# Nanobody binding to a head-tail adaptor protein

The target is a head-tail adaptor protein from Alphaproteobacteria.

Target sequence: MAVLTMTMMKAGAMRHQITLERMTETVQPSGAVTQIWASYATPRAEVVQQELTDYLSGAGEGTTGTIAFRLWYVPNVSTADRITYNGATYAISGVLEIANGRGLEIRAVTQ

Starting nanobody: QVQLVESGGGLVQPGRSLRLSCAASGYSIRLADMAWYRQAPGKQRELVASITSRGSTKYADSVKGRFTISRDNGKNTVYLQMNSLKPEDTAVYYCNVIGFDYWGQGTQVTVSS

Computed backbone of the complex, before any changes:
Amino acid sequence: MAVLTMTMMKAGAMRHQITLERMTETVQPSGAVTQIWASYATPRAEVVQQELTDYLSGAGEGTTGTIAFRLWYVPNVSTADRITYNGATYAISGVLEIANGRGLEIRAVTQ
Amino acid sequence: QVQLVESGGGLVQPGRSLRLSCAASGYSIRLADMAWYRQAPGKQRELVASITSRGSTKYADSVKGRFTISRDNGKNTVYLQMNSLKPEDTAVYYCNVIGFDYWGQGTQVTVSS
């Protein structure tokens, strides 16, 4: 437990900035409902795993890329949220609380 | 070390009940979506039930009304209450953190007269 906590959180490795976004619905004056993704946090994160393949190659065969981030705790992150990072949008597939609640590991897949 | 440990399996007669537990260590499941899967010999692993971090549940059609998934975040544990067991429920049951490759070793459930 404590050993995993210490080895998982490395402040010096949090060199990347990511944007956490949450969808909200807006009713337009016409009565139409639109979905808007709004940023609610821009934390720094470590990229701890990245398997981004085939989507950038343009094959059309639909290979889902995955990425994992570690960051200091941000409240209310859920799998309904998404991440933008380096110009790409990722659907959050899993969230784990780590480092005795001081941090998060987020797994995400390209959209 | 990140571990999921399933327990509570066994040999039971049809119509009886079992309660499976999945204890997580090395991280908190409070924010995680969790699932139970099962795998019978010679078959692919199939989803049995899932529960979101907020408590919403889903079930395979074959177990609806008989199985109940629940969680106790304070004990870092997920449960599967299995009632009215049938021979077709015989399988190794695994818990999983959805979106992650964390799996336990499984617990055997055998329903036979």

All structures and binding effects are predicted by computation, and none is measured.

## CDR1 and CDR3 along the target's strands

Upon mutation of Y to W at position 27, S to H at position 28 and F to E at position 100 (numbered sequentially along the binder), the complex is predicted to form less readily. In the starting CDR1, Y27 rests on target L96 and S28 pairs its backbone with that of target E97. In CDR3, F100 lies across target G94, V95, L96, E105 and R107. The candidate cannot be placed reliably. A carboxylate may suit that partly nonpolar patch poorly, but the mutations are not separated. The starting design remains the current lead.

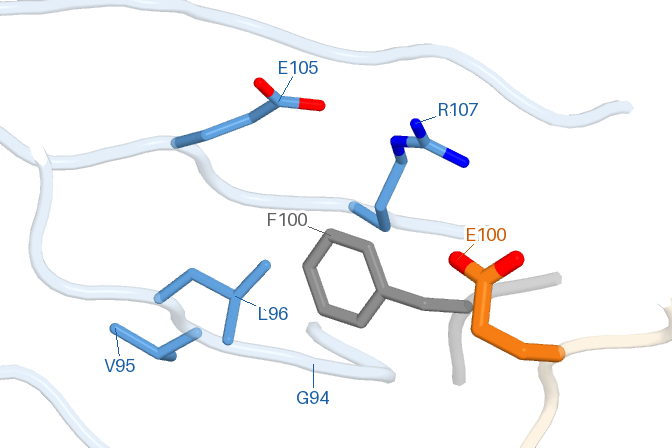
F to E at position 100 is overlaid on the earlier pose, with the old side chain gray, the new one orange and target G94, V95, L96, E105 and R107 blue. Each close-up shows one of several predicted models, with close polar atoms joined by dashes; the description keeps to bonds found in a majority of the models.

Here G to N at position 26 is examined, and predicted binding is essentially unaffected. This CDR1 glycine only grazes target L4, whereas asparagine rests against target T5. Binder S28 loses its backbone hydrogen bond to target E97, perhaps offsetting the new contact. The mutation is not kept.

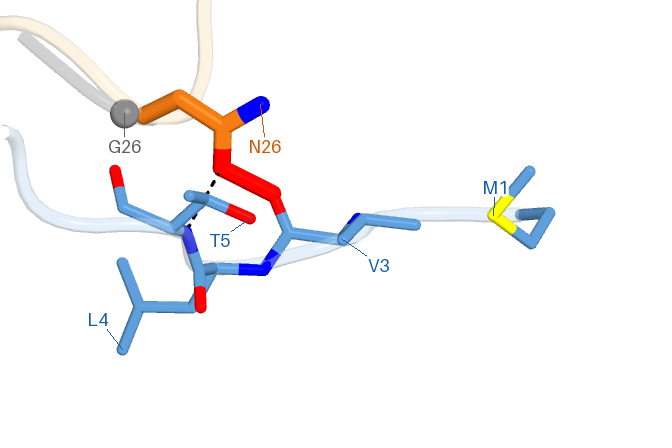
G to N at position 26 is shown with target L4 and T5.

Scoring G to A at position 99 suggests better binding. The CDR3 glycine has only marginal contact with target S93 and R107, while alanine settles against S93. The added methyl group may fill a small gap and restrain the loop beside binder F100. This candidate becomes the current lead.

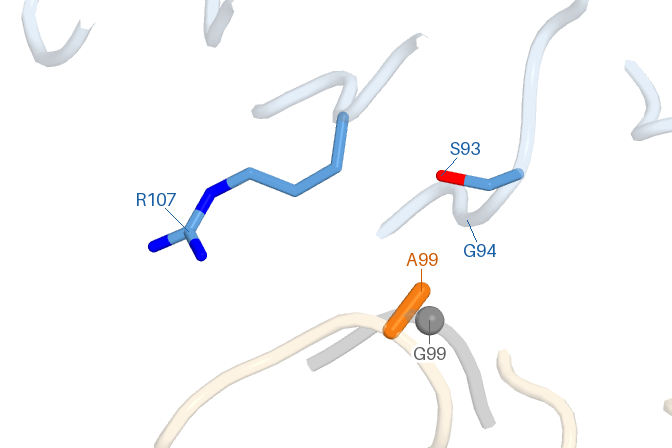
G to A at position 99 is shown with target S93, G94 and R107.

When introduced into this binder, F to K at position 100 greatly impairs predicted binding. No dependable binding arrangement emerges. A flexible, charged lysine probably cannot replace a flat ring lying over target G94, V95 and L96, even with the acidic target E105 nearby. F100 stays.

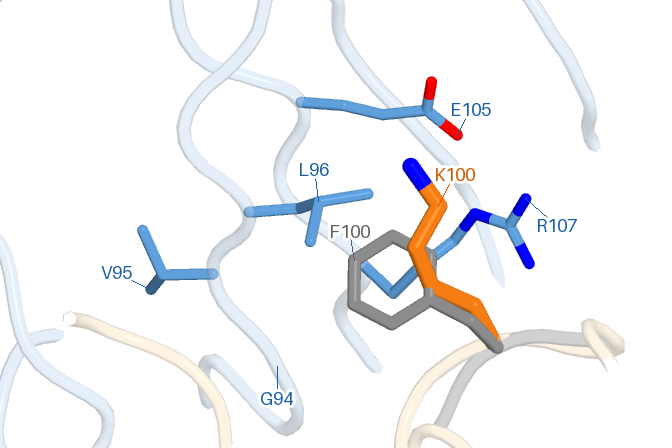
F to K at position 100 is overlaid on the earlier pose beside target G94, V95, L96, E105 and R107.

The combination of Y to F at position 27, S to H at position 28 and D to H at position 101 is modelled as a probably neutral change. Binder F27 still covers target L96, suggesting that the hydroxyl is dispensable. Binder H28 keeps the hydrogen bond to target E97, which uses only backbone atoms. In CDR3, D101 skims target R107 and H101 finds no lasting partner. The current lead is unchanged.

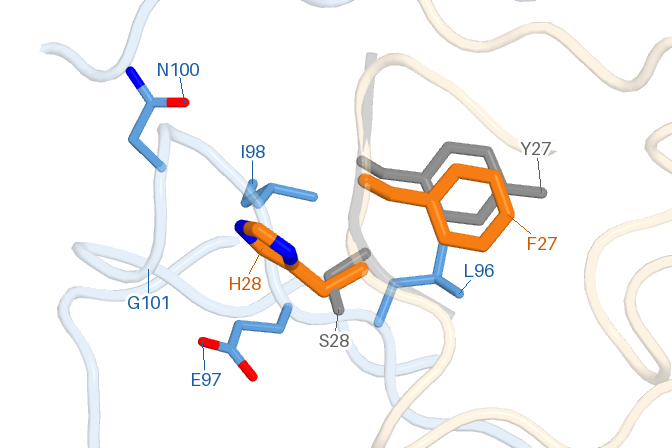
Y to F at position 27 and S to H at position 28 are shown with target L96, E97 and I98.

Upon mutation of F to Y at position 100, the complex is expected to form less readily. Tyrosine still lies against target G94, L96 and R107 and adds a hydrogen bond to the backbone of target E105, but packing on target V95 and E105 is lost. Accommodating the hydroxyl may shift the ring from its best fit. The mutation is discarded.

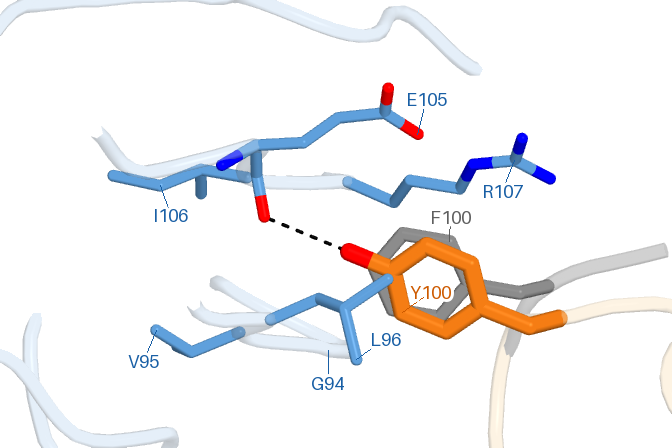
F to Y at position 100 is shown with target G94, V95, L96, E105 and R107.

Here F to I at position 100 is examined, and predicted binding is greatly diminished. Phenylalanine spans the target's strands from G94 to R107, whereas the isoleucine candidate has no reliable placement. Hydrophobicity alone appears insufficient, and the site probably needs the breadth and flatness of the ring. F100 is again retained.

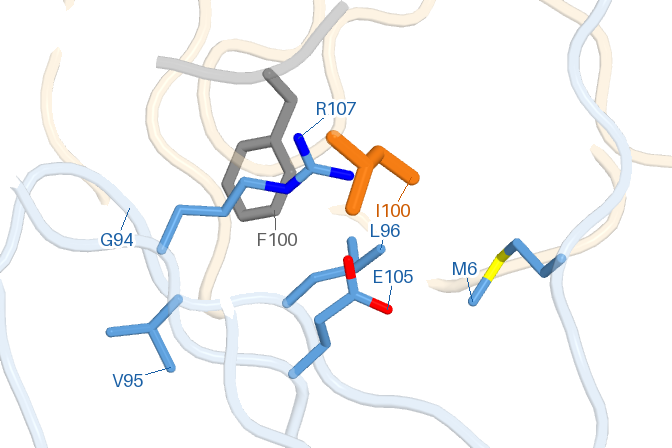
F to I at position 100 is overlaid on the earlier pose beside target G94, V95, L96, E105 and R107.

## CDR1, target E97 and the neighbouring loops

Scoring Y to E at position 27 suggests far better binding. Tyrosine leans on target L96, whereas glutamate lies against target I98, hydrogen-bonds to the backbone of target T7 and A99, and also bonds to the T7 side chain. Backbone amides and a threonine hydroxyl are good donors for a carboxylate, which plausibly explains the gain. Binder V2 now covers target L96, although binder S28 loses its packing on target E97 and binder R30 its hydrogen bond to target Y73. This candidate, carrying E27 and A99, becomes the current lead.

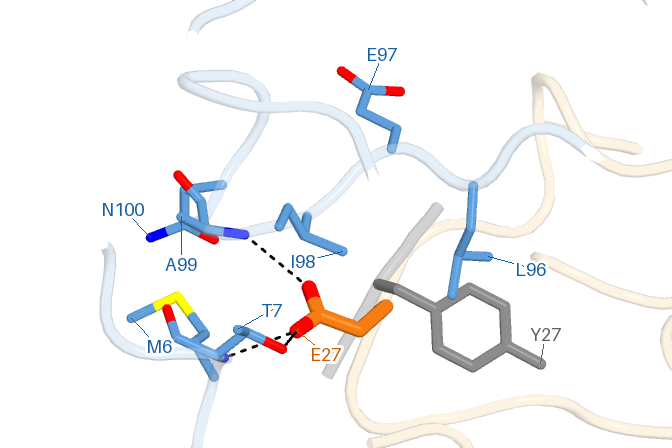
Y to E at position 27 is shown with target T7, L96, I98 and A99.

When introduced into the new lead, G to N at position 26 again has no clear effect on predicted binding. Asparagine turns a glancing contact with target L4 into a closer one. Binder Q1 gains a backbone hydrogen bond with target T5, and binder E27 reaches target M6. The contacts do not explain the lack of benefit, and G26 stays.

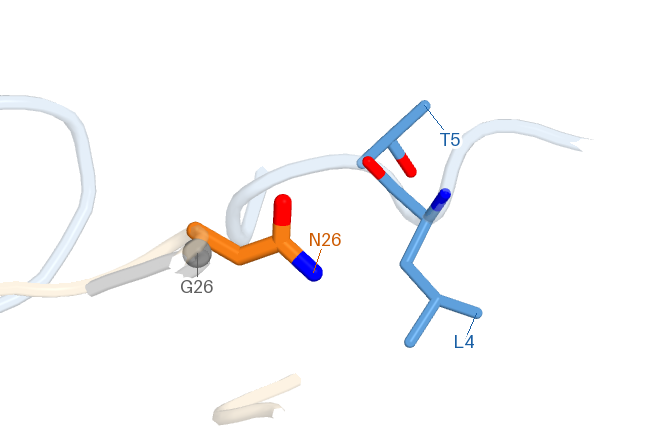
G to N at position 26 is shown beside target L4 and T5.

R to Q at position 30 is probably a neutral change, according to the prediction. The salt bridge from this CDR1 residue to target E97 gives way to a hydrogen bond and packing with the same glutamate. A positive charge therefore seems unnecessary here. The mutation is not carried forward.

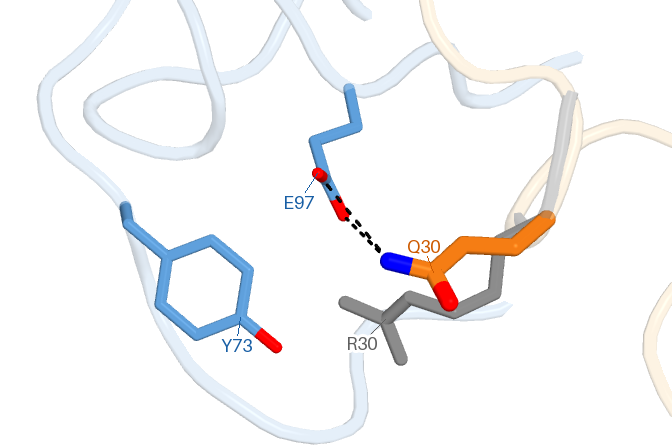
R to Q at position 30 is shown with target Y73 and E97.

Upon mutation of S to R at position 28, the complex is predicted to form about as readily. Serine only brushes target L96 and E97. Arginine lies along E97, forms a salt bridge with it and hydrogen-bonds to target N100, while binder Q1 pairs with the backbone of target T5. The cost of ordering and desolvating a long side chain may cancel these additions. The current lead stands.

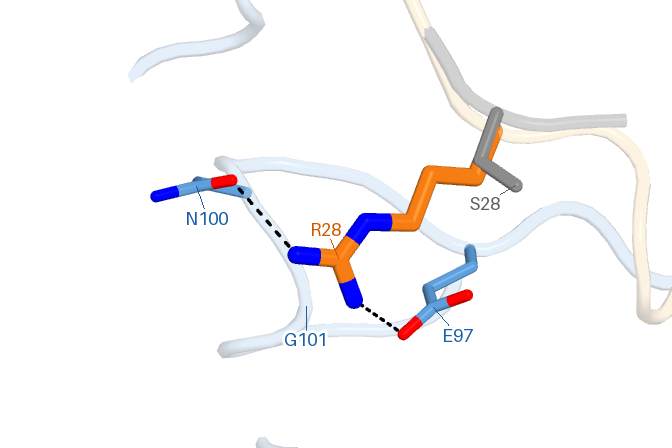
S to R at position 28 is shown with target E97, N100 and G101.

Here G to N at position 26, R to Q at position 30 and D to N at position 33 are examined together, and computed binding is about the same. Binder N26 bonds to the backbone of target L4 and rests on target T5, while binder Q30 replaces the salt bridge to target E97 with a hydrogen bond. Also in CDR1, N33 turns a faint contact with target T79 into a hydrogen bond. Such bonds may do little more than replace those made with water. None of the mutations is kept.

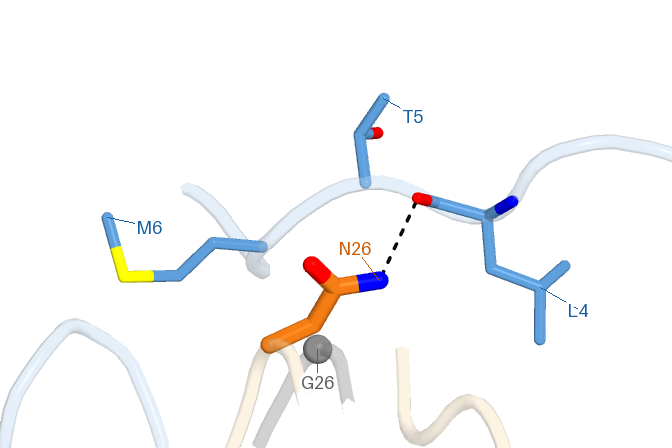
G to N at position 26 is shown with target L4, T5 and M6.

## The CDR3 flanks and the CDR1 edge

Scoring R to H at position 30, A to L at position 99 and Y to F at position 102 suggests far poorer binding. Binder H30 hydrogen-bonds to target E97 in place of the salt bridge. In CDR3, L99 still meets target S93, and F102 sits more closely on target L96 than tyrosine does. Binder E27 loses a hydrogen bond to target T7 and gains one to the backbone of target N100. Leucine may be too bulky and shift the binder, but no mutation can be singled out. The candidate is dropped.

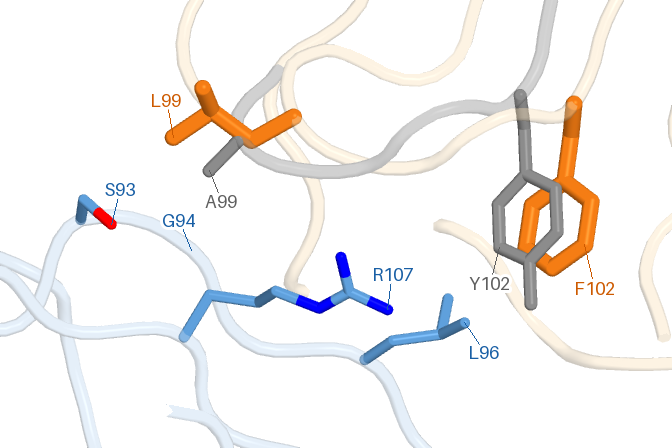
A to L at position 99 and Y to F at position 102 are shown with target S93, G94, L96 and R107.

When introduced into the current lead, S to K at position 28 leaves predicted binding about unchanged. Like serine, lysine makes only fleeting contact with target L96 and E97, so its charge finds no steady partner. Binder Q1 and E27 add contacts with target T5 and M6, respectively, without evident benefit. S28 stays.

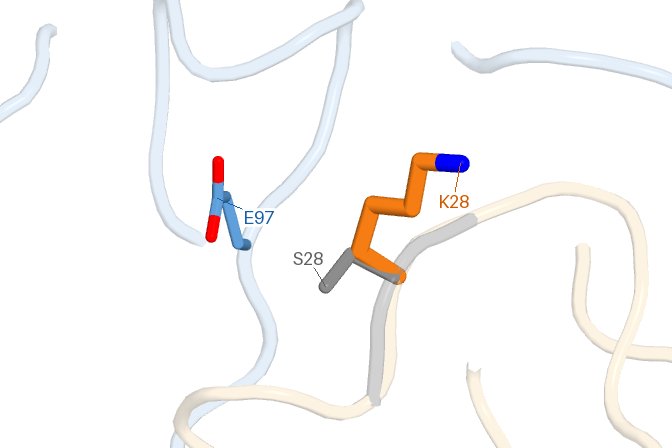
S to K at position 28 is shown with target E97.

S to G at position 28 is also computed to be a probably neutral change. Glycine keeps the light contact with target L96 and E97, and binder E27 gains packing on target M6. With the arginine and lysine results, this suggests that the side chain at position 28 contributes little. The current lead is retained.

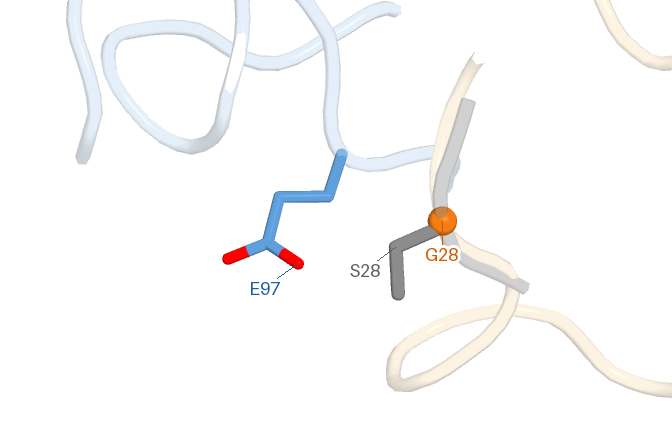
S to G at position 28 is shown with target E97.

Upon mutation of G to N at position 26, R to T at position 30 and D to P at position 101, the complex is predicted to form more readily. Binder N26 bonds to the backbone of target L4 and lies against target T5 and M6. Binder T30 gives up the salt bridge to target E97 without a stable replacement. Binder P101 rests on target R107, where aspartate has no lasting contact, and may stiffen CDR3. Binder Q1, E27 and S28 also gain contacts with target T5, M6 and E97, respectively. Because N26 alone is neutral, the gain probably involves the other mutations or the combination. All three enter the current lead.

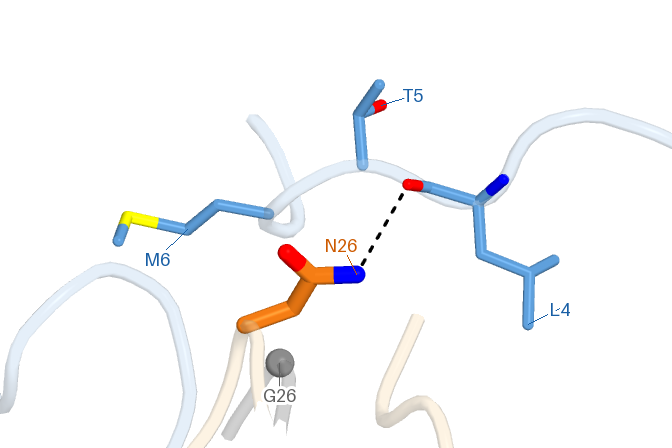
G to N at position 26 is shown beside target L4, T5 and M6.

Here N to S at position 26, S to T at position 28 and Y to L at position 102 are examined, and predicted binding is greatly diminished. Binder S26 loses asparagine's hold on target L4, T5 and M6, while binder T28 still meets target E97. Binder Y102 rests on target L96 and hydrogen-bonds to target E105, whereas leucine contacts target L4 instead. Binder Q1, Q3 and E27 also lose contacts near the target's N terminus. New hydrogen bonds to target T79 and R107 apparently do not compensate, though each mutation's share is unresolved. The candidate is not kept.

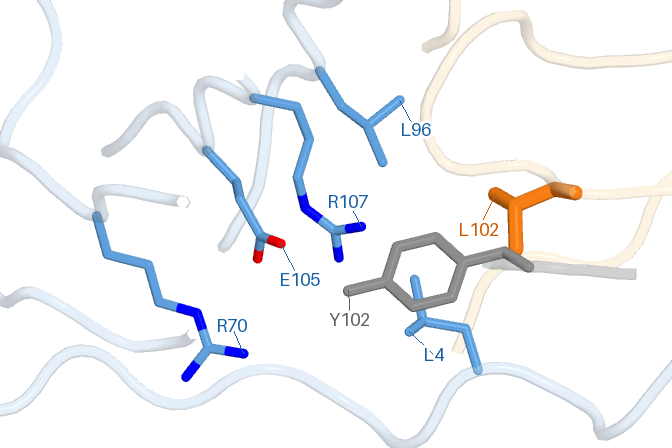
Y to L at position 102 is shown with target L4, L96, E105 and R107.

## The interface as a whole

The best design combines G to N at position 26, Y to E at position 27, R to T at position 30, G to A at position 99 and D to P at position 101. Its interface is modelled with confidence, and it is predicted to bind far better than the starting nanobody.

Final sequence: QVQLVESGGGLVQPGRSLRLSCAASNESITLADMAWYRQAPGKQRELVASITSRGSTKYADSVKGRFTISRDNGKNTVYLQMNSLKPEDTAVYYCNVIAFPYWGQGTQVTVSS

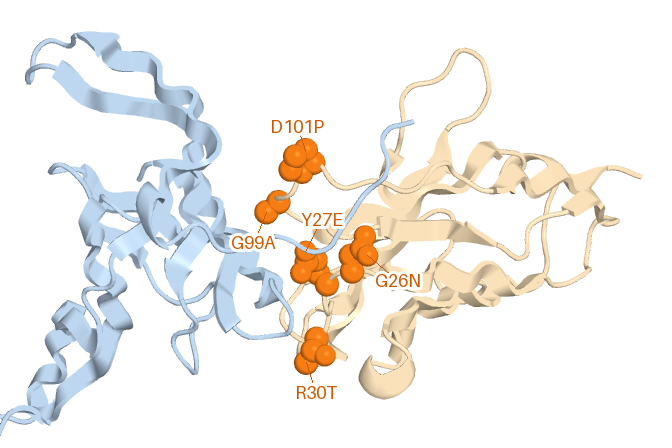
The final complex is shown with the target pale blue, the binder pale orange and the side chains that differ from the start as orange spheres.

The predictions favor a binder anchored at positions 100 and 27. Position 100 calls for phenylalanine across target G94, V95, L96, E105 and R107, since tyrosine fares worse and lysine and isoleucine far worse. At position 27 they favor glutamate, which hydrogen-bonds to the target's loops at T7 and A99.

Around these anchors, they favor a small alanine at binder position 99, against target S93. Binder N26, T30 and P101 are supported only as a set. Keeping binder Y102 against target L96 and E105 and avoiding leucine at position 99 both look prudent, although that evidence comes from combined mutations. Adding positive charge at position 28 or keeping it at position 30, near target E97, brings no clear predicted advantage.